# Antibody side chains against a RelE/ParE family toxin

An arginine, flanked by a threonine and a phenylalanine, sits in a loop of the target, a type II toxin-antitoxin system RelE/ParE family toxin from Chitinophagaceae. The binder is an antibody Fv. Every structure here is computed, and every rise, fall or tie in binding is an estimate rather than a measurement.

Target: MIYNVVFSDRSRKELEESWAWYEERQYGLGDRFSEAVINVIEQIETDPDKGLSRNTRFREAIVKTFPFLVIYRVDKQDKVIFIHSIFHSNRNPRGKYKV

Starting design: VH: QVQLKESGPGLVAPSQSLSITCTVSGLSLDDSIFNWVRQPPGKGLEWLGMIDDDDFKTYNSTLKSRLSISKDNSKSQIFLKMNSLQTIDDARYYCVRQLDDDEPYDYWGQGTLVTVSA VL: QAVVTQESALTTSPGETVTLTCRSSTGAVTDNNSANWVQEKPDHLFTGLIGATSNRAPGVPARFSGSLIGDKAALTITGAQTEDEAIYFCALLENDTIVFGGGTKLTVL

Structure prediction before any mutation:
Amino acid sequence: MIYNVVFSDRSRKELEESWAWYEERQYGLGDRFSEAVINVIEQIETDPDKGLSRNTRFREAIVKTFPFLVIYRVDKQDKVIFIHSIFHSNRNPRGKYKV
Amino acid sequence: QVQLKESGPGLVAPSQSLSITCTVSGLSLDDSIFNWVRQPPGKGLEWLGMIDDDDFKTYNSTLKSRLSISKDNSKSQIFLKMNSLQTIDDARYYCVRQLDDDEPYDYWGQGTLVTVSA
Amino acid sequence: QAVVTQESALTTSPGETVTLTCRSSTGAVTDNNSANWVQEKPDHLFTGLIGATSNRAPGVPARFSGSLIGDKAALTITGAQTEDEAIYFCALLENDTIVFGGGTKLTVL
Repeated sequence: MIYNVVFSDRSRKELEESWAWYEERQYGLGDRFSEAVINVIEQIETDPDKGLSRNTRFREAIVKTFPFLVIYRVDKQDKVIFIHSIFHSNRNPRGKYKV
Repeated sequence: QVQLKESGPGLVAPSQSLSITCTVSGLSLDDSIFNWVRQPPGKGLEWLGMIDDDDFKTYNSTLKSRLSISKDNSKSQIFLKMNSLQTIDDARYYCVRQLDDDEPYDYWGQGTLVTVSA
Repeated sequence: QAVVTQESALTTSPGETVTLTCRSSTGAVTDNNSANWVQEKPDHLFTGLIGATSNRAPGVPARFSGSLIGDKAALTITGAQTEDEAIYFCALLENDTIVFGGGTKLTVL
């Protein structure tokens, strides 16, 4: 079953900023970061319930190699995976679910 | 001060639908999670579902085929609809606020009693 | 469906420390279960005490604390008072559903 993946404004900005941060440190590293995020999202599409549930709204999945989590929710009725945040693990965890 | 007040039909015939309205004062619906919880007579609590500020909804997995939660921000109202009631659905129904995912269920309405009777 | 189990009744005395527990049929309770504690007093008066295992609501007396003890969530009342006589419910996140325990009737004599 195919879900539509939708990025929040927050997650889109975080992805762009983190891509730029890594690319500035090493040519091609931003692309590797983005590929790692895309790979996690593809796994979520295959098994939306695989991510760790921490509350009634959100699940989280670990980005391989990079210190990030994909924080998402699943609307099974409308077939949407909503990517809320690409969250850096060193940030204050109380900000995980904020807009 | 924050108040939640449930208003419902009191008595419902078997197989009919239940509609309950929670009227909220003292806070905006845009900054909270609202939950529906019921308590059958002489029994414990059962969570029914929630709606957040972004209209995202999650339902009790055992009941979700019969439940619908919605809201009207302009009226400060949250709605519960439950289909196909039977006597096992006798309960006091509560509207419950939660500020955020990691916060307690801090504000409760007084509850409205619903009895399913032929 | 998960079953959440609490002691049905406990008795304590003023000034004593009492611990109420909350067990899941599906396994050990962890922070991922986001344990909540709710107090019910007569005439359906509900007060939220604890969220996310240990997060005390504003205005709740400091004698109430939430924790994990072994495989269970726990509510500890340090120095119980007569007004703490109530029914206490725990709630655990099980998958995408909140599941309440049956409640513990606490008597303070």

Numbering runs sequentially along each chain. Binder residues carry HC (heavy chain) or LC (light chain), and residues without a prefix belong to the target. A script chooses the swaps, and each candidate is built on, and compared with, the best design so far. The starting design has no reliable placement on the target, so its contacts are unknown.

## Candidate 1

LC Asn32 to Asp adds a negative charge to CDR-L1, and LC Leu93 to Ile reshapes a hydrophobic side chain in CDR-L3. Computed binding stays about level, and the starting design is kept. These conservative swaps leave the pose uncertain.

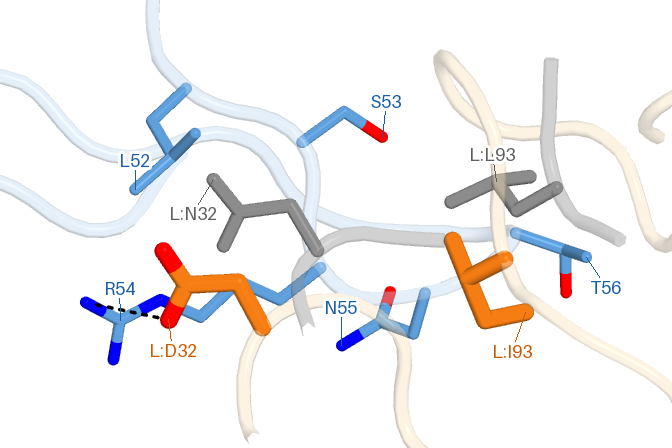
LC Asn32 to Asp and LC Leu93 to Ile by target Leu52 through Thr56, with old side chains gray, new ones orange and target residues blue. Only one of the repeated predictions is pictured each time, with dashes for its possible hydrogen bonds; only those that persist from model to model count as bonds in the text.

## Candidate 2

Both swaps fall in CDR-H2: HC Met50 to Glu and HC Asp52 to Ile. Computed binding goes down. A hydrophobic position gains a charge while a nearby one loses it, but without a dependable pose neither change can be blamed.

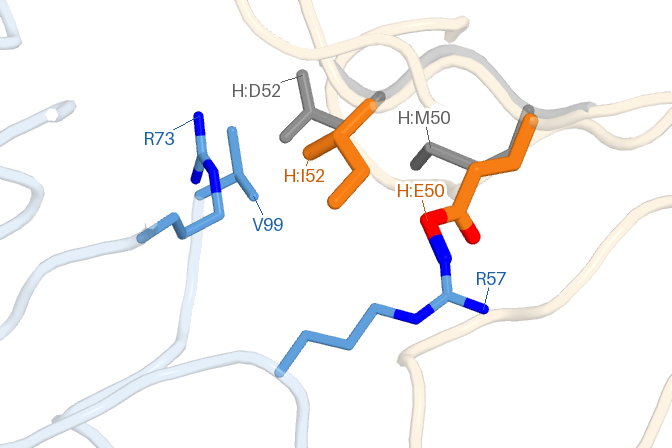
HC Met50 to Glu and HC Asp52 to Ile with target Arg57, Arg73 and Val99, the old binder laid onto the new pose.

## Candidate 3

HC Asp54 to Arg reverses a charge in CDR-H2. This lone swap sends computed binding down. The pose remains unresolved, though a positive side chain plausibly suits an arginine-rich target surface less well than an acid does.

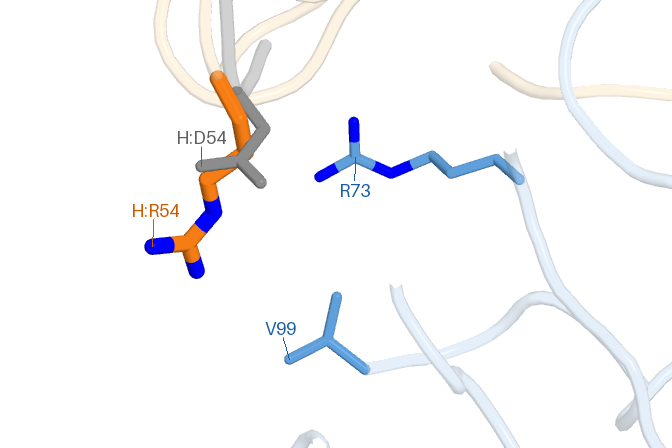
HC Asp54 to Arg with target Arg73 and Val99.

## Candidate 4

HC Asp101 to Trp puts a large ring in CDR-H3, while LC Leu93 to Asp puts a small acid in CDR-L3. Down goes computed binding. The model still cannot place the antibody reliably, so contacts offer no explanation.

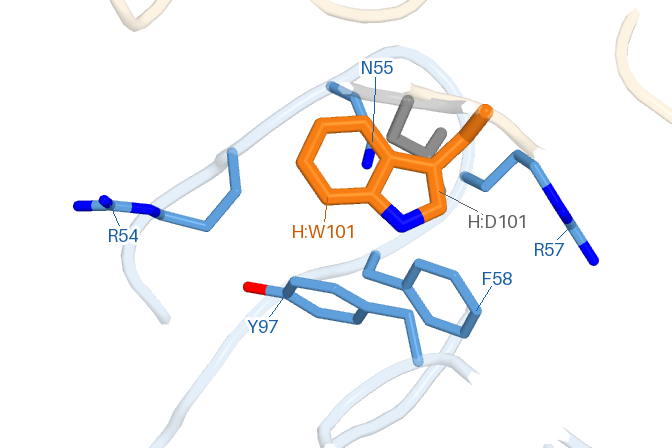
HC Asp101 to Trp with target Arg54, Asn55, Arg57, Phe58 and Tyr97.

## Candidate 5

HC Met50 to Val trades a long, flexible side chain for a short, branched one. Computed binding drops, again with no settled pose. Since valine is also hydrophobic, methionine's reach or flexibility may be what matters.

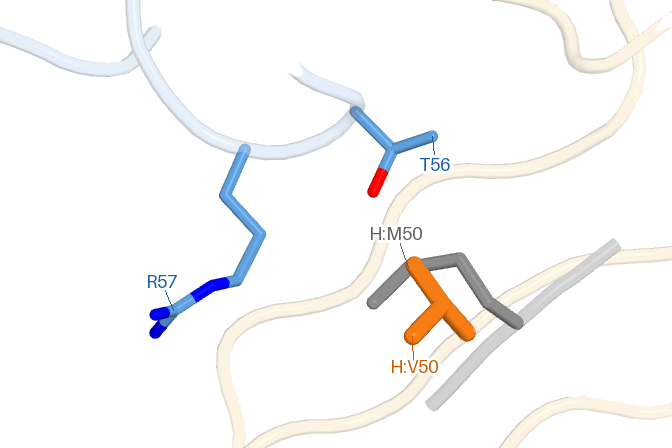
HC Met50 to Val with target Thr56 and Arg57.

## Candidate 6

HC Asp52 to Tyr replaces an acid with an aromatic ring, and HC Glu103 to Asp shortens an acid in CDR-H3. The result is lower computed binding and an uncertain pose. Like candidate 2, this one removes the charge at HC 52, though neither isolates that change.

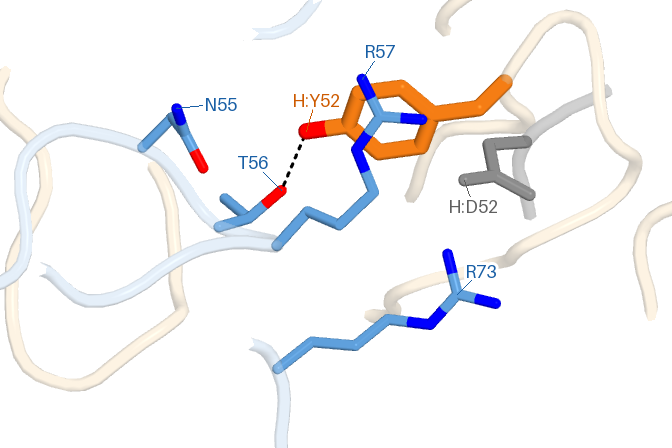
HC Asp52 to Tyr with target Asn55, Thr56, Arg57 and Arg73.

## Candidate 7

HC Phe56 to Met removes a ring from CDR-H2, alongside LC Leu93 to Arg and LC Asp96 to Ala in CDR-L3. Computed binding falls. The more positive CDR-L3 may be a poor match for a basic surface, but there are no trustworthy contacts to check this against.

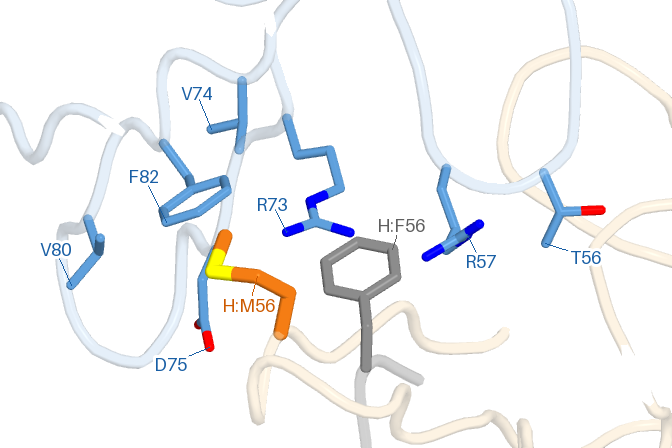
HC Phe56 to Met with target Thr56, Arg57, Arg73, Val74, Asp75, Val80 and Phe82.

## Candidate 8

HC Ile33 to His makes CDR-H1 more polar, HC Asp101 to Lys reverses a charge, and LC Asp96 to Asn neutralizes another. Together they take computed binding down. The pose is still unsettled, so the loss of negative charge is only a possible cause.

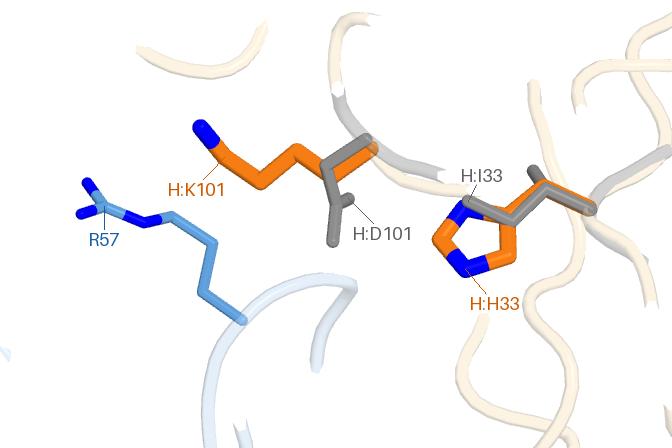
HC Ile33 to His and HC Asp101 to Lys with target Arg57, the old binder laid onto the new pose.

## Candidate 9

LC Leu93 to Trp enlarges a CDR-L3 side chain whose partners are so far unknown. Computed binding goes up, and this becomes the best design so far.

A defined pose appears. LC Trp93 lies along the target loop at Ser53, Arg54, Asn55 and Thr56, and hydrogen bonds with Ser53, including its backbone. Tryptophan combines a broad, flat face with a hydrogen bond donor, which probably suits this polar loop. Leucine, and the isoleucine, aspartate and arginine tried here, lack that combination.

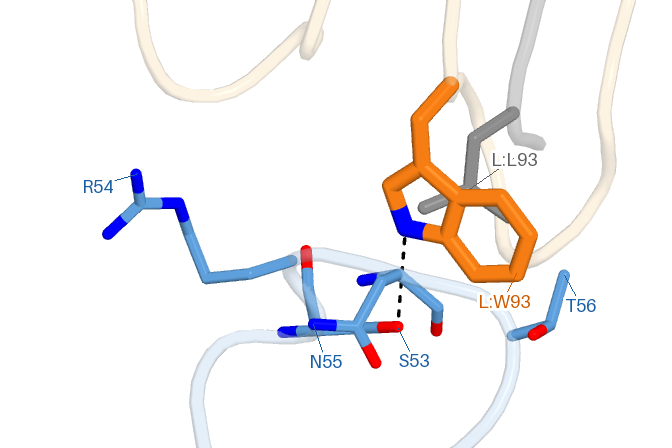
LC Leu93 to Trp with target Ser53, Arg54, Asn55 and Thr56.

## Candidate 10

HC Thr58 to Asn changes a residue that hydrogen bonds to the backbone of Thr56. HC Asp100 to Leu replaces one that forms a salt bridge with Arg57. Computed binding goes up sharply, and both swaps carry forward.

HC Asn58 keeps the backbone bond. HC Leu100 gives up the salt bridge and rests against Tyr97 and Lys98, while LC Asn32 loses its hold on Arg54. Leucine could suit the tyrosine ring and the hydrocarbon stem of the lysine, but the two swaps share the credit.

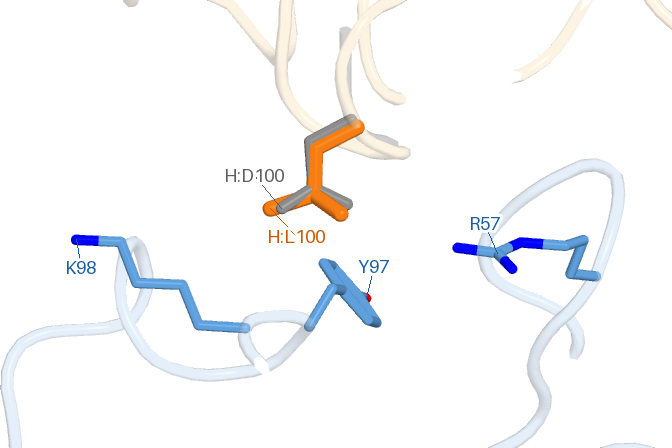
HC Asp100 to Leu with target Arg57, Tyr97 and Lys98.

## Candidate 11

HC Asp52 to Ser removes an acid that lies against Arg57 and pairs with its charge. LC Asp31 to Arg alters a residue whose backbone hydrogen bonds to Arg54. Computed binding declines.

HC Ser52 still touches Arg57 but cannot form the salt bridge, and LC Arg31 only grazes Arg54. HC Asp53 and HC Asp54 now pair with Arg57, and HC Asp102 pairs with Arg54 instead of touching Tyr97. However, HC Ile33 and HC Met50 lose contact with Arg57. The new charge pairs apparently fail to make up for the lost fit.

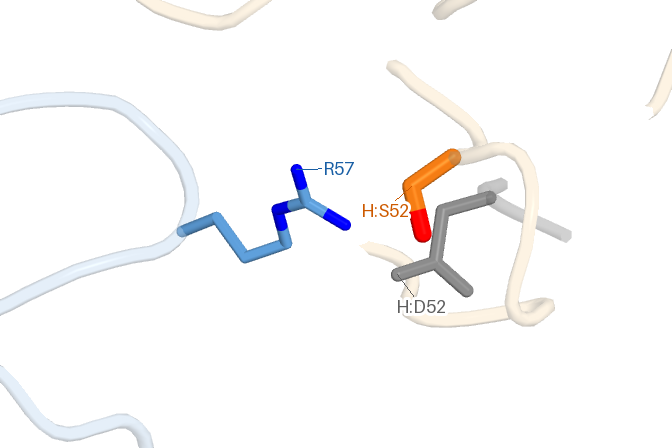
HC Asp52 to Ser with target Arg57.

## Candidate 12

HC Asp53 to Glu lengthens an acid that only just reaches Arg57. Computed binding is essentially unchanged, and the swap is not kept. The glutamate does form a salt bridge with Arg57, but perhaps an arginine already paired with HC Asp52 has little more to offer.

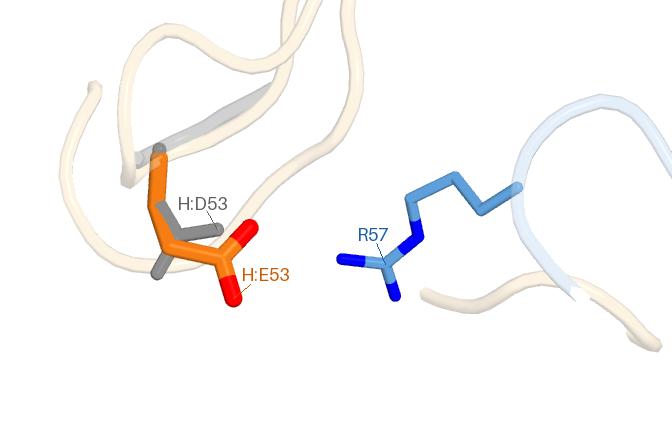
HC Asp53 to Glu with target Arg57.

## Candidate 13

HC Asp53 to Glu returns, joined by HC Asp55 to Asn and LC Ser34 to Asp. Beforehand, HC Asp53 brushes Arg57, HC Asp55 has no lasting partner, and LC Ser34 brushes Arg54. Computed binding rises, and all three swaps enter the best design so far.

HC Glu53 again pairs with Arg57, HC Asn55 stays clear of the target, and LC Asp34 skims Arg54 and target Asn55. Elsewhere, LC Asn32 regains contact with Arg54, and LC Asn55 hydrogen bonds to Arg94. Because the glutamate alone made no real difference, the gain probably needs at least one of its companions, perhaps through a small adjustment of the light chain.

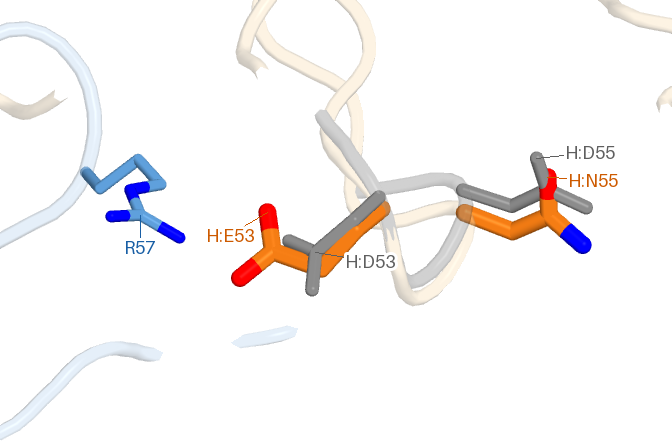
HC Asp53 to Glu and HC Asp55 to Asn with target Arg57.

## Candidate 14

HC Leu100 to Tyr changes the residue against Tyr97 and Lys98. LC Asp34 to Glu extends the one skimming Arg54 and target Asn55. LC Asp96 to Ile removes an acid that hydrogen bonds to Ser53 and pairs with Arg59. Computed binding goes down steeply.

HC Tyr100 keeps only Lys98, and LC Ile96 finds no steady partner. LC Glu34 gains a salt bridge with Arg54, and the backbone of LC Asn95 bonds to Ser53. The losses at Tyr97 and Arg59 may outweigh these gains, though their shares cannot be separated.

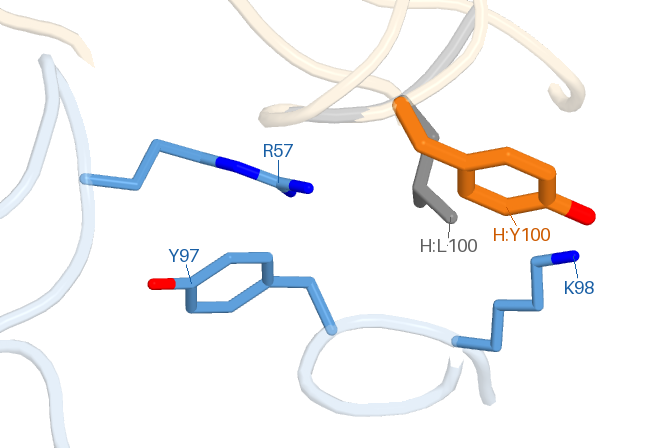
HC Leu100 to Tyr with target Arg57, Tyr97 and Lys98.

## Candidate 15

HC Phe56 to Met replaces a ring lying against Arg57, Arg73 and Asp75. LC Trp93 to Arg replaces the ring that bonds to Ser53 and covers Arg54 through Thr56. A large fall in computed binding follows.

The pose shifts. HC Met56 leaves Arg57 and touches Arg73, Val74, Asp75, Val80 and Phe82, while HC Asp52 and HC Glu53 form salt bridges with Arg73. LC Arg93 hydrogen bonds to Ser53 and the backbones of Arg54 and Thr56, but lies closely only against Thr56. HC Trp47 and HC Met50 lose Thr56, and HC Leu100 loses Tyr97. One or both rings likely keep the antibody seated on the loop.

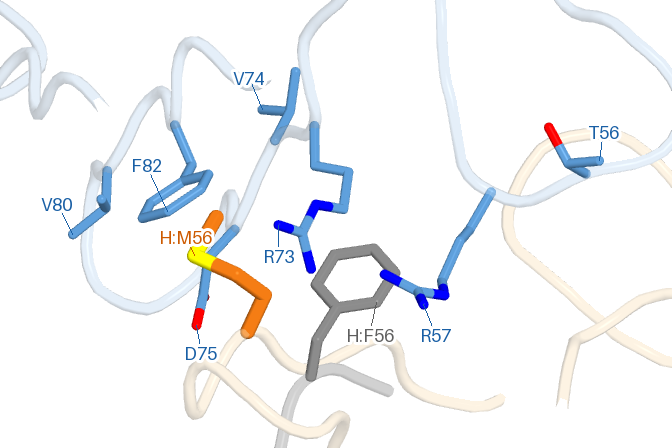
HC Phe56 to Met with target Thr56, Arg57, Arg73, Val74, Asp75, Val80 and Phe82.

## Candidate 16

HC Asn58 to Tyr changes the residue bonded to the backbone of Thr56, and HC Leu100 to Phe changes the one against Tyr97 and Lys98. Computed binding plunges, and the pose becomes unreliable. Either ring might crowd the interface. An aromatic at HC 100 has now appeared in two large losses, both times with other swaps.

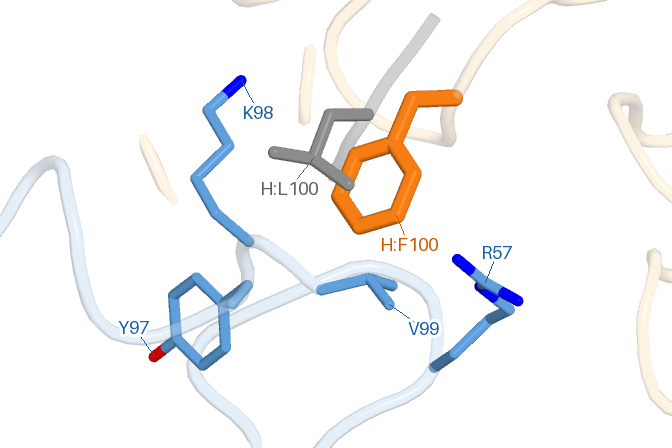
HC Leu100 to Phe with target Arg57, Tyr97, Lys98 and Val99.

## Candidate 17

HC Ile33 to Leu moves the branch point of a side chain that rests against Arg57. Computed binding holds about steady, so isoleucine stays. Leucine makes the same contact, suggesting that either hydrophobic shape serves.

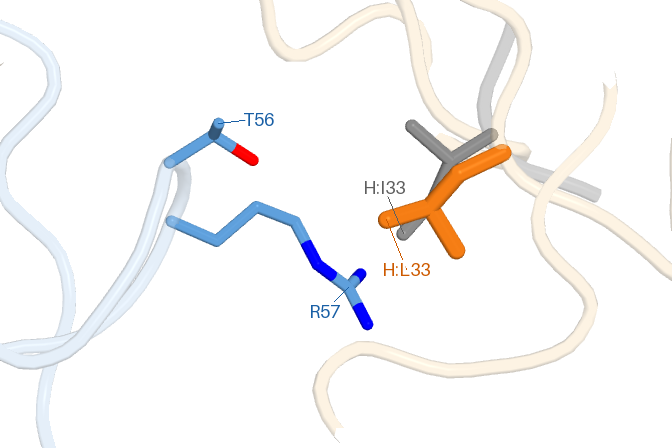
HC Ile33 to Leu with target Thr56 and Arg57.

## Candidate 18

HC Ile33 to Thr makes a neighbor of Arg57 smaller and more polar. HC Phe56 to Tyr adds a hydroxyl to the ring against Arg57, Arg73 and Asp75. HC Asp102 to Pro stiffens CDR-H3 where it touches Tyr97. Computed binding goes far down, and no dependable pose remains. Disturbed packing around Arg57 or a reshaped CDR-H3 could each be responsible.

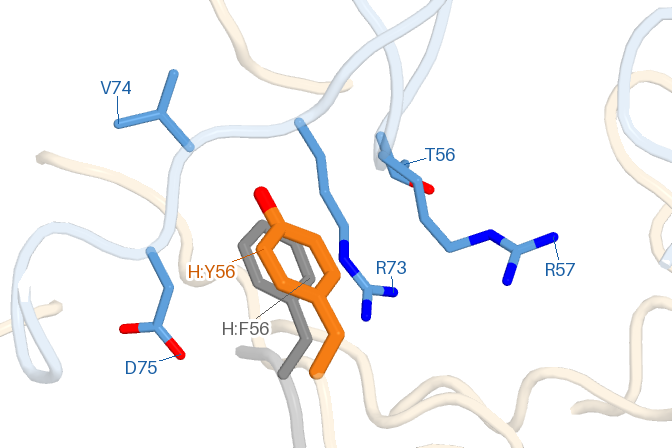
HC Phe56 to Tyr with target Thr56, Arg57, Arg73, Val74 and Asp75.

## The best design and what the target wants

Candidate 13 is the best overall, with a confidently modelled interface and computed binding far above the start. It carries HC Glu53, HC Asn55, HC Asn58, HC Leu100, LC Asp34 and LC Trp93.

Final design: VH: QVQLKESGPGLVAPSQSLSITCTVSGLSLDDSIFNWVRQPPGKGLEWLGMIDEDNFKNYNSTLKSRLSISKDNSKSQIFLKMNSLQTIDDARYYCVRQLLDDEPYDYWGQGTLVTVSA VL: QAVVTQESALTTSPGETVTLTCRSSTGAVTDNNDANWVQEKPDHLFTGLIGATSNRAPGVPARFSGSLIGDKAALTITGAQTEDEAIYFCALWENDTIVFGGGTKLTVL

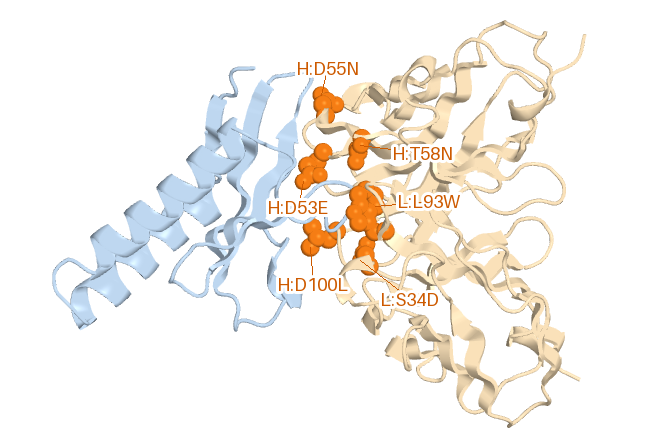
The whole final complex, with the target pale blue, the binder pale orange and side chains that differ from the start as orange spheres.

The predictions favor a binder that wraps the target loop from Ser53 to Arg57. Tryptophan at LC 93 has the clearest support, since it raises computed binding by itself. Thr56 takes a backbone hydrogen bond from a small polar residue at HC 58, with HC Trp47, HC Met50 and LC Ile98 packed around it.

Arg57 appears to want both charge and cover: acids at HC 52, 53 and 101, with isoleucine or leucine at HC 33, methionine at HC 50 and phenylalanine at HC 56. Further out, HC Asp54 pairs with Arg73, LC Asp96 pairs with Arg59, and LC Asn55 bonds to Arg94. Beside Tyr97 and Lys98, the favored design has leucine at HC 100.

The predictions argue against a positive charge at HC 54 and against shortening HC 50 to valine. More tentatively, because these swaps come in groups, they disfavor removing the acids at HC 52, HC 101 and LC 96, replacing HC Phe56 or LC Trp93, and putting rings at HC 58 or HC 100. Even on this arginine-rich surface, an extra salt bridge does not reliably raise computed binding, and the favored designs combine their acids with close packing along the loop.